Nanobody variants against a DUF1798 domain-containing protein

The target is a DUF1798 domain-containing protein from Bacillota: MDLQDITKTLKHHLILLKNKYEMNEPPASMRDKSFFQQVKEETTPIYDLLEEWEALGLQTVKERKVNVHPHQITSTKENMELLLMHSYYVDVKRKRYMELYNSITYIFDQLIEELQ

The starting nanobody binder, numbered sequentially, is: QVQLVESGGGLVQPGGSLRLSCAASGFTDENLMVIWVGWFRQAPGQGLEAVAAIFVPGGITLYADSVKGRFTISRDNSKNTLYLQMNSLRAEDTAVYYCAAWVYIRGRLGGSEDYWGQGTLVTVSS

Predicted complex (target, then binder):
Amino acid sequence: MDLQDITKTLKHHLILLKNKYEMNEPPASMRDKSFFQQVKEETTPIYDLLEEWEALGLQTVKERKVNVHPHQITSTKENMELLLMHSYYVDVKRKRYMELYNSITYIFDQLIEELQ
Amino acid sequence: QVQLVESGGGLVQPGGSLRLSCAASGFTDENLMVIWVGWFRQAPGQGLEAVAAIFVPGGITLYADSVKGRFTISRDNSKNTLYLQMNSLRAEDTAVYYCAAWVYIRGRLGGSEDYWGQGTLVTVSS
């Protein structure tokens, strides 16, 4: 899977995560260990994809094939890691959530456009 | 090489207090992203129950309803130690208490790992 394909796949996940954030309530307690296991099972593949995305992204930036700085790749991965958990646990206010979401979307859209 | 070691368990009377500690070692790799750290317990003849946890990325703490207001989870990052302050203990708090962490190891696929301590026994009885 090339960088554009991985970025499109991650953008699809980003949209689904935002829907989870909007539909979920903050957990009231730790009674439901099945929710903990569900979150782990659903997010692990996305963490793995982010590892692949970062590796290809940094190489693509090093090769000067896109107008994105290496720190923008690293920061976008870190923002997506945070957003993953915020989407399930709804532990930040919408303003903070959307700041992460918009910053990630900006970089994903730039990569998708430039790699056409 | 990642290890979690619990301590601080023992025998205590109802209404008493205990402080559990969980010493972490081998968590020095910068690629280790700690997602969850927490305490679980297992009473005789019962399943595992989640007691308290910290979601490290967001900093939120969650408690089982049965311990809210009595137990406090905290973390000292300089000592790589997780604590559970248990106040107003009741007989139903008698259990083996386990420290656990869920981490993601950056830089490799399949980096999701669970780590568990060996447990420390807490007995609350007259």

All structures and outcomes here are computed predictions, untested by experiment.

Mutant 1 combines p.Met33Arg, p.Trp102Phe and p.Leu109Pro and is predicted to impair binding relative to the start. Originally, binder Met33 in CDR1 lies against target Tyr47 and Glu81, while in CDR3 Trp102 meets target Val39 and Lys40, and Leu109 meets target Asp48 and Glu52. The mutant cannot be placed reliably, leaving the cause open.

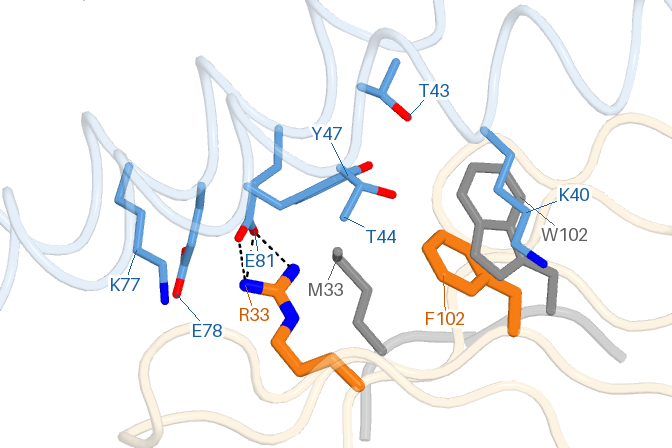
Edits p.Trp102Phe and p.Met33Arg (old side chains gray, new orange) near target Lys40, Tyr47 and Glu81 (blue). Dashes in these pictures mark polar contacts in a single prediction; the text follows the consensus of the predictions, so the two can differ.

Mutant 2 carries p.Ala53Val, p.Pro57Leu and p.Ile60Ser in CDR2, and predicted affinity rises. Binder position 53 shifts from target Met30 to Phe36, and position 57 from target Met85 to Glu81 and Leu82. Ser60 hydrogen-bonds to Asp91 in a target loop, which isoleucine only grazed. Together these may outweigh lost hydrogen bonds to the target backbone at Ala28 and Met30. All three edits enter the running best.

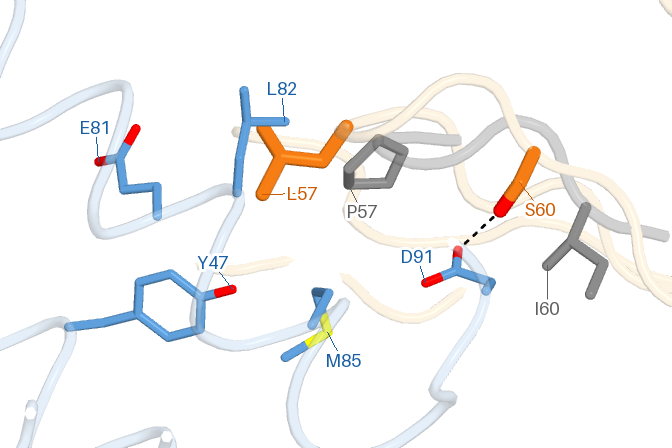
Edits p.Pro57Leu and p.Ile60Ser near target Glu81, Leu82, Met85 and Asp91.

Mutant 3, with p.Met33Ile, p.Phe55Arg and p.Gly111Lys, is a large predicted loss. Binder Phe55 rests on target Phe36 and Tyr89, an aromatic patch that may suit a charge poorly. Without a dependable pose, that cannot be separated from changing Met33 or enlarging Gly111 beside target Asp48.

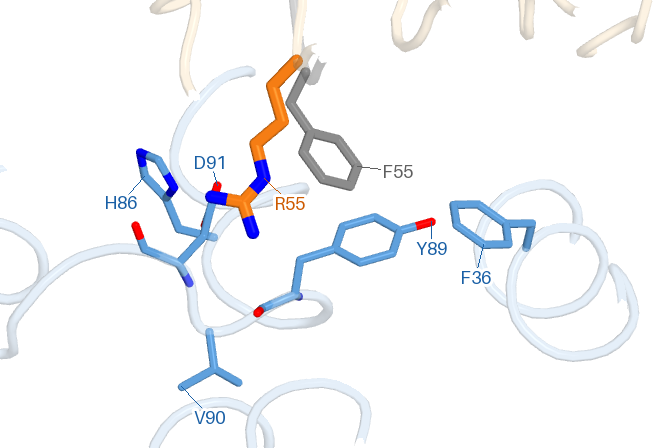
Edit p.Phe55Arg, overlaid on the earlier pose, near target Phe36 and Tyr89.

Mutant 4 introduces p.Leu62Glu, p.Tyr104Arg and p.Arg106Leu and is expected to reduce affinity greatly. In the running best, Leu62 touches target Met30, Tyr104 hydrogen-bonds to target Asp48, and Arg106 forms a salt bridge with target Glu81. Each edit alters charge at a contact, but the resulting arrangement is uncertain.

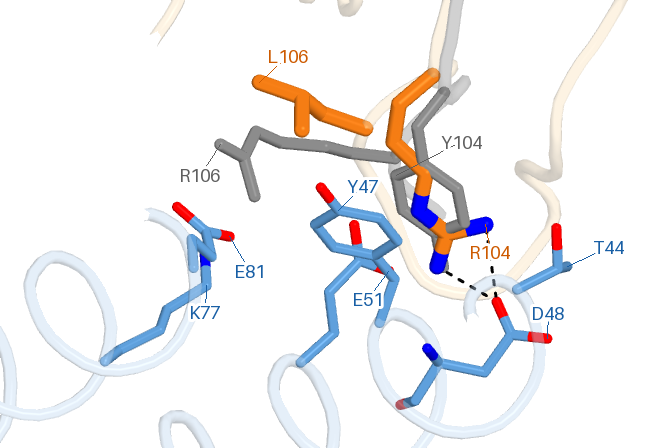
Edits p.Tyr104Arg and p.Arg106Leu near target Tyr47, Asp48, Glu51 and Glu81.

With p.Phe55Ile, p.Ser60Tyr and p.Asp114Arg in mutant 5, predicted affinity falls steeply. No trustworthy pose emerges. Plausible causes include losing the ring against target Tyr89, crowding target Asp91, and reversing the charge that pairs binder Asp114 with target Lys40.

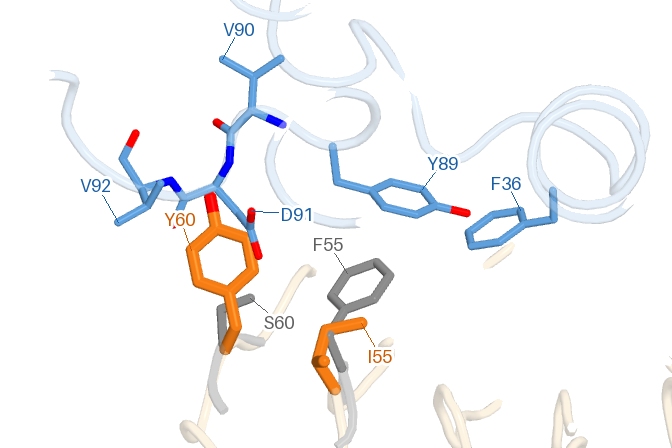
Edits p.Phe55Ile and p.Ser60Tyr, overlaid on the earlier pose, near target Phe36, Tyr89 and Asp91.

Mutant 6 has only p.Tyr104His, in CDR3, and is expected to enhance affinity greatly. The smaller ring stays against target Tyr47 but hydrogen-bonds to target Glu51 instead of Asp48. Binder Phe55 moves from target Phe36 to Met85, and binder Leu62 gains target Tyr89, although Arg106 loses its salt bridge. The benefit may therefore reflect a wider resettling. This becomes the running best.

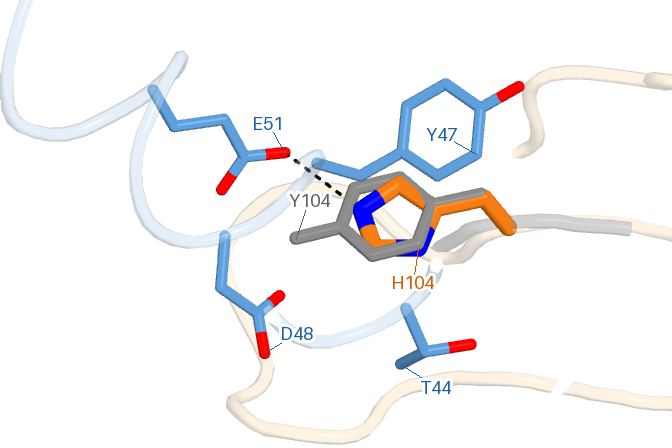
Edit p.Tyr104His near target Tyr47, Asp48 and Glu51.

Mutant 7 brings p.Leu57Phe, p.Gly58Pro and p.Trp102Tyr, for a large predicted loss. Its placement is unresolved. Tyrosine may cover target Lys40 and Met85 less fully than binder Trp102, and a bulkier, stiffer CDR2 may fit poorly beside target Leu82.

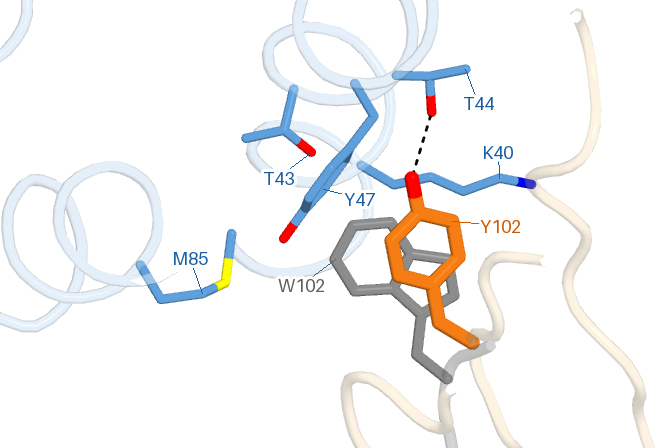
Edit p.Trp102Tyr near target Lys40, Tyr47 and Met85.

Mutant 8, carrying p.Ile35Leu, p.His104Val and p.Leu109Tyr, is predicted to impair binding severely. Beforehand, binder Ile35 sits against target Tyr47 and Met85, and Leu109 against target Asp48. Valine cannot reproduce the hydrogen bond from His104 to target Glu51, though the modelled complex is too uncertain to establish a cause.

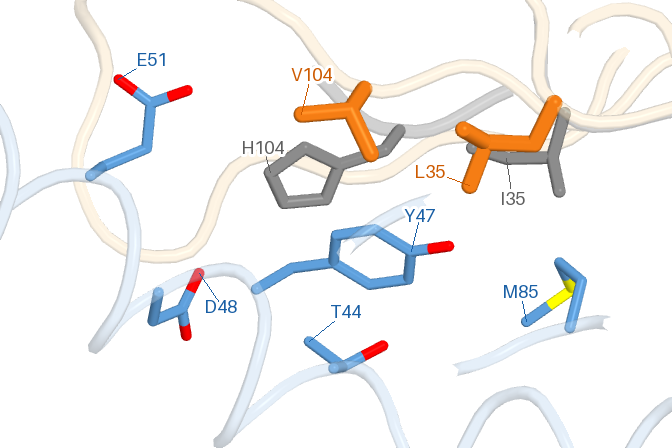
Edits p.His104Val and p.Ile35Leu near target Tyr47, Glu51 and Met85.

Mutant 9 makes the single edit p.Leu109Arg, and predicted affinity is essentially unchanged. Leucine leans on target Asp48, whereas arginine only brushes it, suggesting that this contact matters little. The running best keeps leucine.

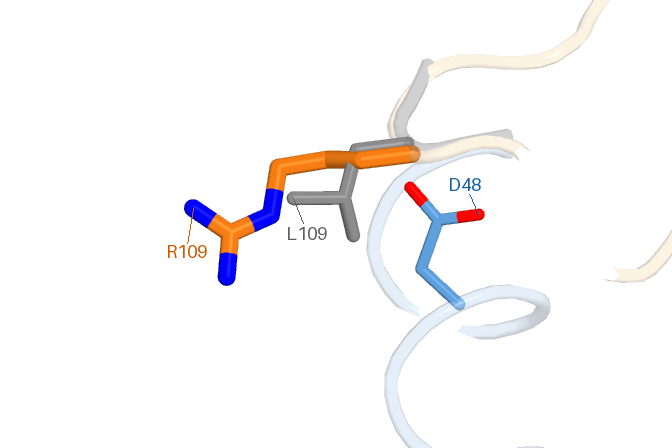
Edit p.Leu109Arg near target Asp48.

Mutant 10 combines p.Ile35Met, p.Phe55Val and p.Ser60His, and predicted affinity falls sharply. Binder Met35 keeps isoleucine's partners, but Val55 loses target Met85 while retaining Tyr89, and His60 touches target Asp91 without a hydrogen bond. These losses may outweigh the restored salt bridge from binder Arg106 to target Glu81.

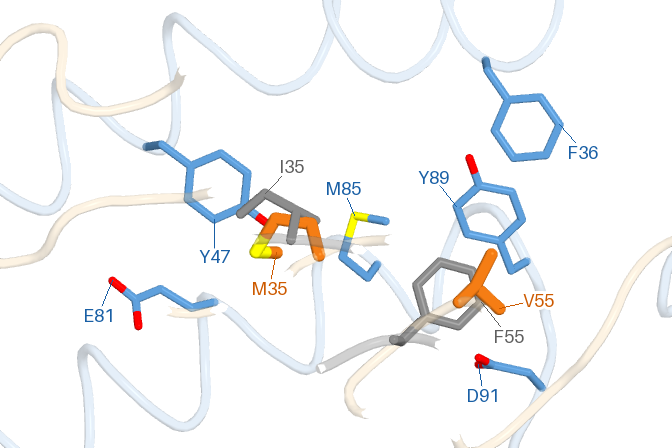
Edits p.Phe55Val and p.Ile35Met near target Tyr47, Met85 and Tyr89.

Mutant 11 carries p.Glu30Pro, p.His104Tyr and p.Leu109Arg and is predicted to improve binding. Tyr104 trades histidine's hydrogen bond to target Glu51 for bonds to the side chain and backbone of target Asp48, and binder Arg106 gains salt bridges to target Glu51 and Glu81. Binder position 30 has no stable contact either way, though proline might stiffen CDR1, and Arg109 only skims target Asp48. Since histidine was favored in mutant 6, tyrosine alone cannot be credited. All three edits join the running best.

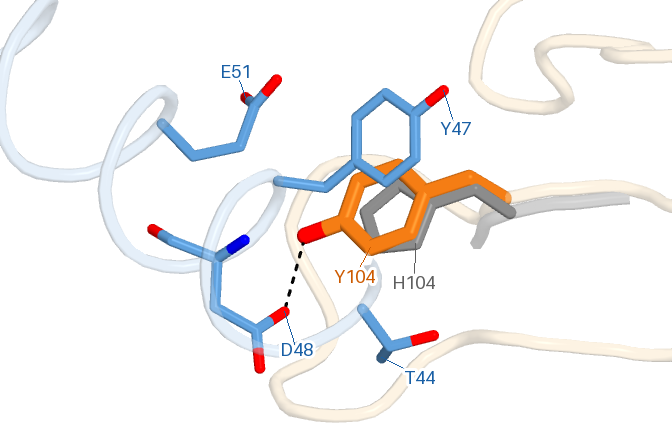
Edit p.His104Tyr near target Tyr47, Asp48 and Glu51.

In mutant 12, p.Ile35Val, p.Arg106Gly and p.Gly110Glu give a large predicted loss. Binder Val35 no longer reaches target Tyr47, and Gly106 has no side chain for salt bridges. Glu110 loses glycine's backbone hydrogen bond to target Asp48, perhaps because the acids repel.

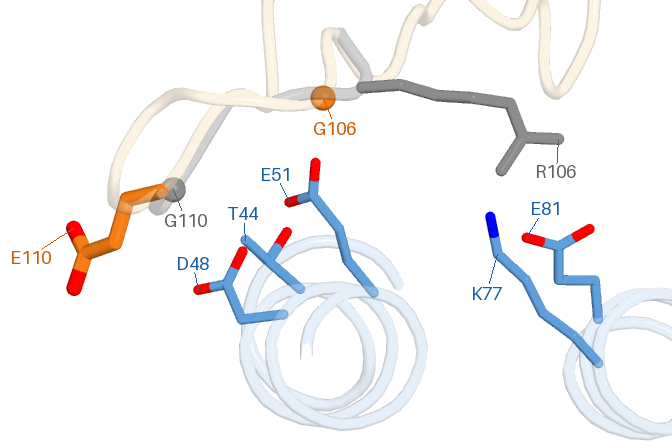
Edits p.Arg106Gly and p.Gly110Glu near target Asp48, Glu51 and Glu81.

Mutant 13, with p.Ile35Met, p.Ser60Asp and p.Arg106Met, is expected to reduce affinity substantially. Its contacts cannot be read reliably. Binder Asp60 could repel target Asp91, and neutral Met106 cannot replace arginine's charge pairing with target Glu51 and Glu81.

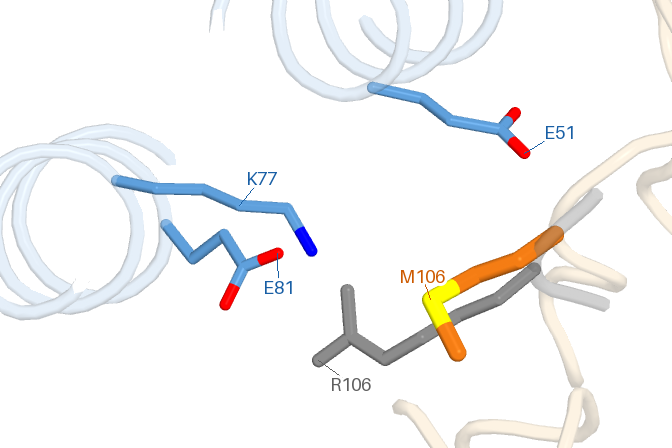
Edit p.Arg106Met near target Glu51, Lys77 and Glu81.

Mutant 14 introduces p.Gly58Trp, p.Arg106Asn and p.Gly110Asn, and predicted affinity falls a long way. Where glycine hardly reached target Leu82, Trp58 covers target Leu82, Met85 and His86 and hydrogen-bonds to Asp91. Asn110 preserves its backbone bond. However, neighboring CDR2 residues lose packing and Asn106 forms no salt bridges, either of which may explain the result.

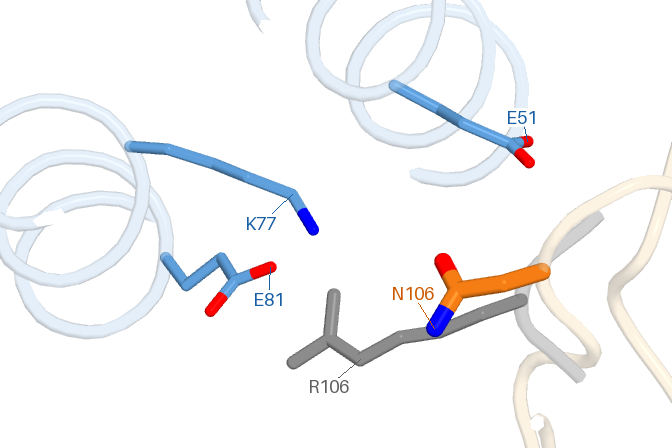
Edit p.Arg106Asn near target Glu51, Lys77 and Glu81.

Mutant 15 has p.Gly58Ile, p.Leu62Gly and p.Gly107Leu and is predicted to impair binding. Binder Ile58 gains packing against target Leu82, Met85, His86 and Tyr89, while position 107 remains marginal. Gly62 gives up leucine's hold on target Met30, Tyr89 and Asp91, which may cost more than Ile58 adds.

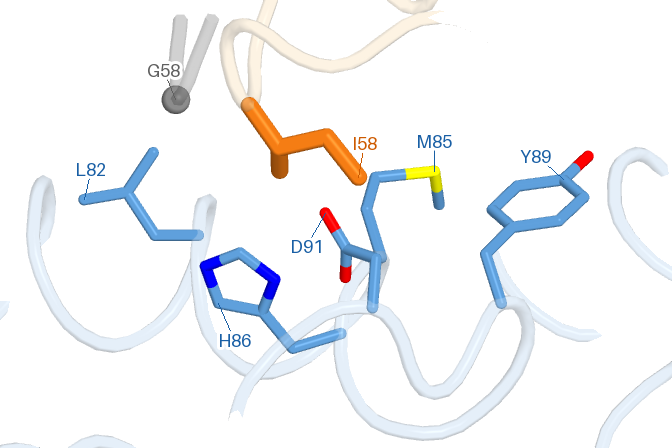
Edit p.Gly58Ile near target Leu82, Met85, His86 and Tyr89.

For mutant 16, p.Met33Lys, p.Leu57Thr and p.Leu62Tyr produce a large predicted loss. Binder Lys33 leaves target Tyr47 and pairs with target Glu81, which loses its contacts with binder positions 57 and 106. Tyr62 exchanges leucine's partners for target Arg31. The new salt bridge apparently fails to repay these changes.

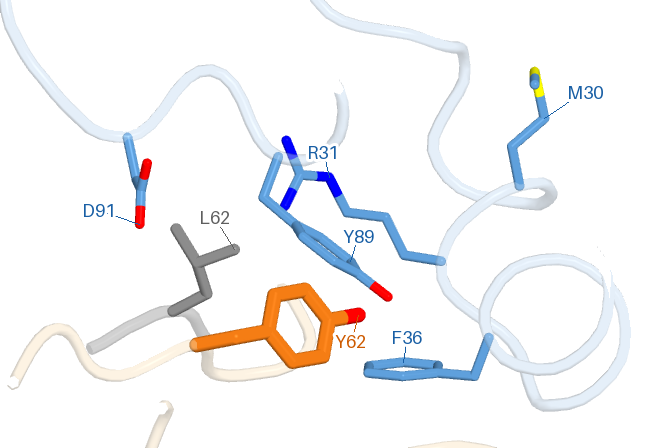
Edit p.Leu62Tyr near target Met30, Arg31, Tyr89 and Asp91.

Mutant 17 combines p.Met33Val, p.Arg106Asn and p.Gly110Ser and is expected to reduce affinity sharply. The shorter Val33 loses target Tyr47 and Glu81, while Asn106 replaces the salt bridges with a hydrogen bond to target Lys77. Ser110 keeps its backbone bond, making the other edits likelier causes.

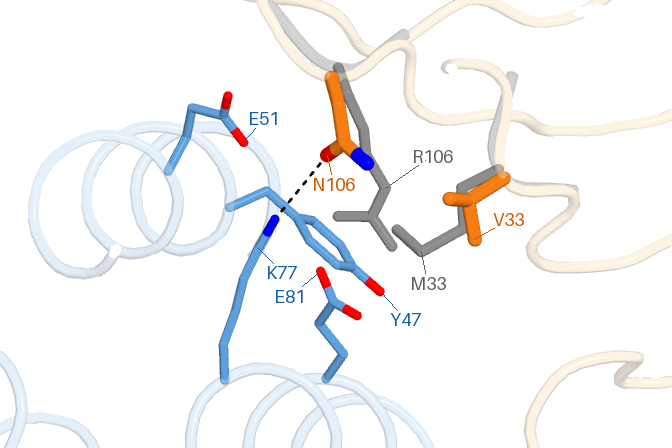
Edits p.Arg106Asn and p.Met33Val near target Tyr47, Glu51, Lys77 and Glu81.

With p.Tyr104His, p.Gly107Lys and p.Gly110Thr in mutant 18, predicted affinity falls. The binder backbone hydrogen-bonds to target Glu51 and Asp48 through positions 107 and 110, respectively. His104 still meets target Tyr47 but, unlike in mutant 6, makes no hydrogen bond, and Arg106 loses its bridge to target Glu51. Histidine's value seems to depend on its surroundings.

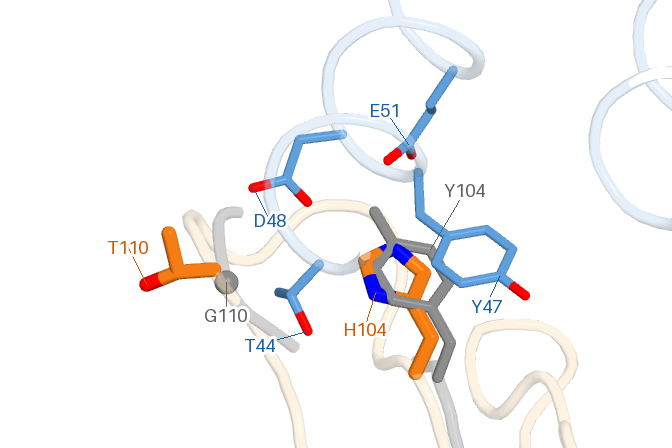
Edits p.Tyr104His and p.Gly110Thr near target Tyr47, Asp48 and Glu51.

The overall best is mutant 11, a large predicted gain over the start, carrying p.Glu30Pro, p.Ala53Val, p.Pro57Leu, p.Ile60Ser and p.Leu109Arg: QVQLVESGGGLVQPGGSLRLSCAASGFTDPNLMVIWVGWFRQAPGQGLEAVAVIFVLGGSTLYADSVKGRFTISRDNSKNTLYLQMNSLRAEDTAVYYCAAWVYIRGRRGGSEDYWGQGTLVTVSS

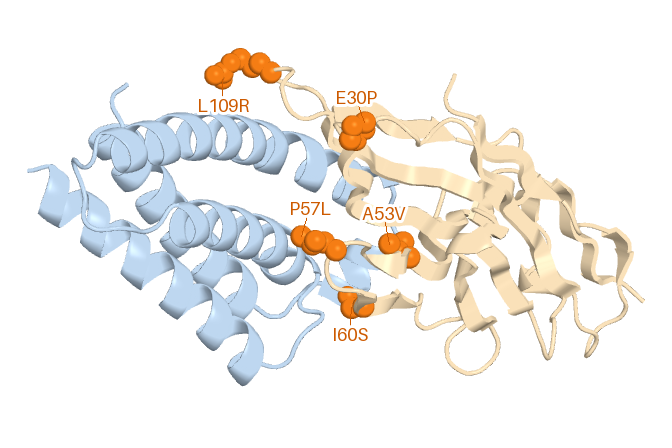
The final complex, with target pale blue, binder pale orange and side chains differing from the start as orange spheres.

The predictions favor a hydrophobic binder surface against the target's helices. Binder Met33 and Ile35 cover target Tyr47, and Trp102 spans target Lys40, Tyr47 and Met85. In CDR2, Val53, aromatic Phe55, Leu57 and Leu62 together cover target Met30, Phe36, Leu82, Met85 and Tyr89.

Around that surface, they favor a small hydrogen-bond donor at binder position 60 for target Asp91, a polar ring at 104 for target Tyr47 and its acidic neighbors, arginine at 106 for target Glu51 and Glu81, and an acid at 114 for target Lys40. Binder position 109 accepts leucine or arginine. The changes to avoid, inferred mostly from combined edits, are removing Arg106, shrinking or charging the hydrophobic contacts, and placing acids beside target Asp48 or Asp91.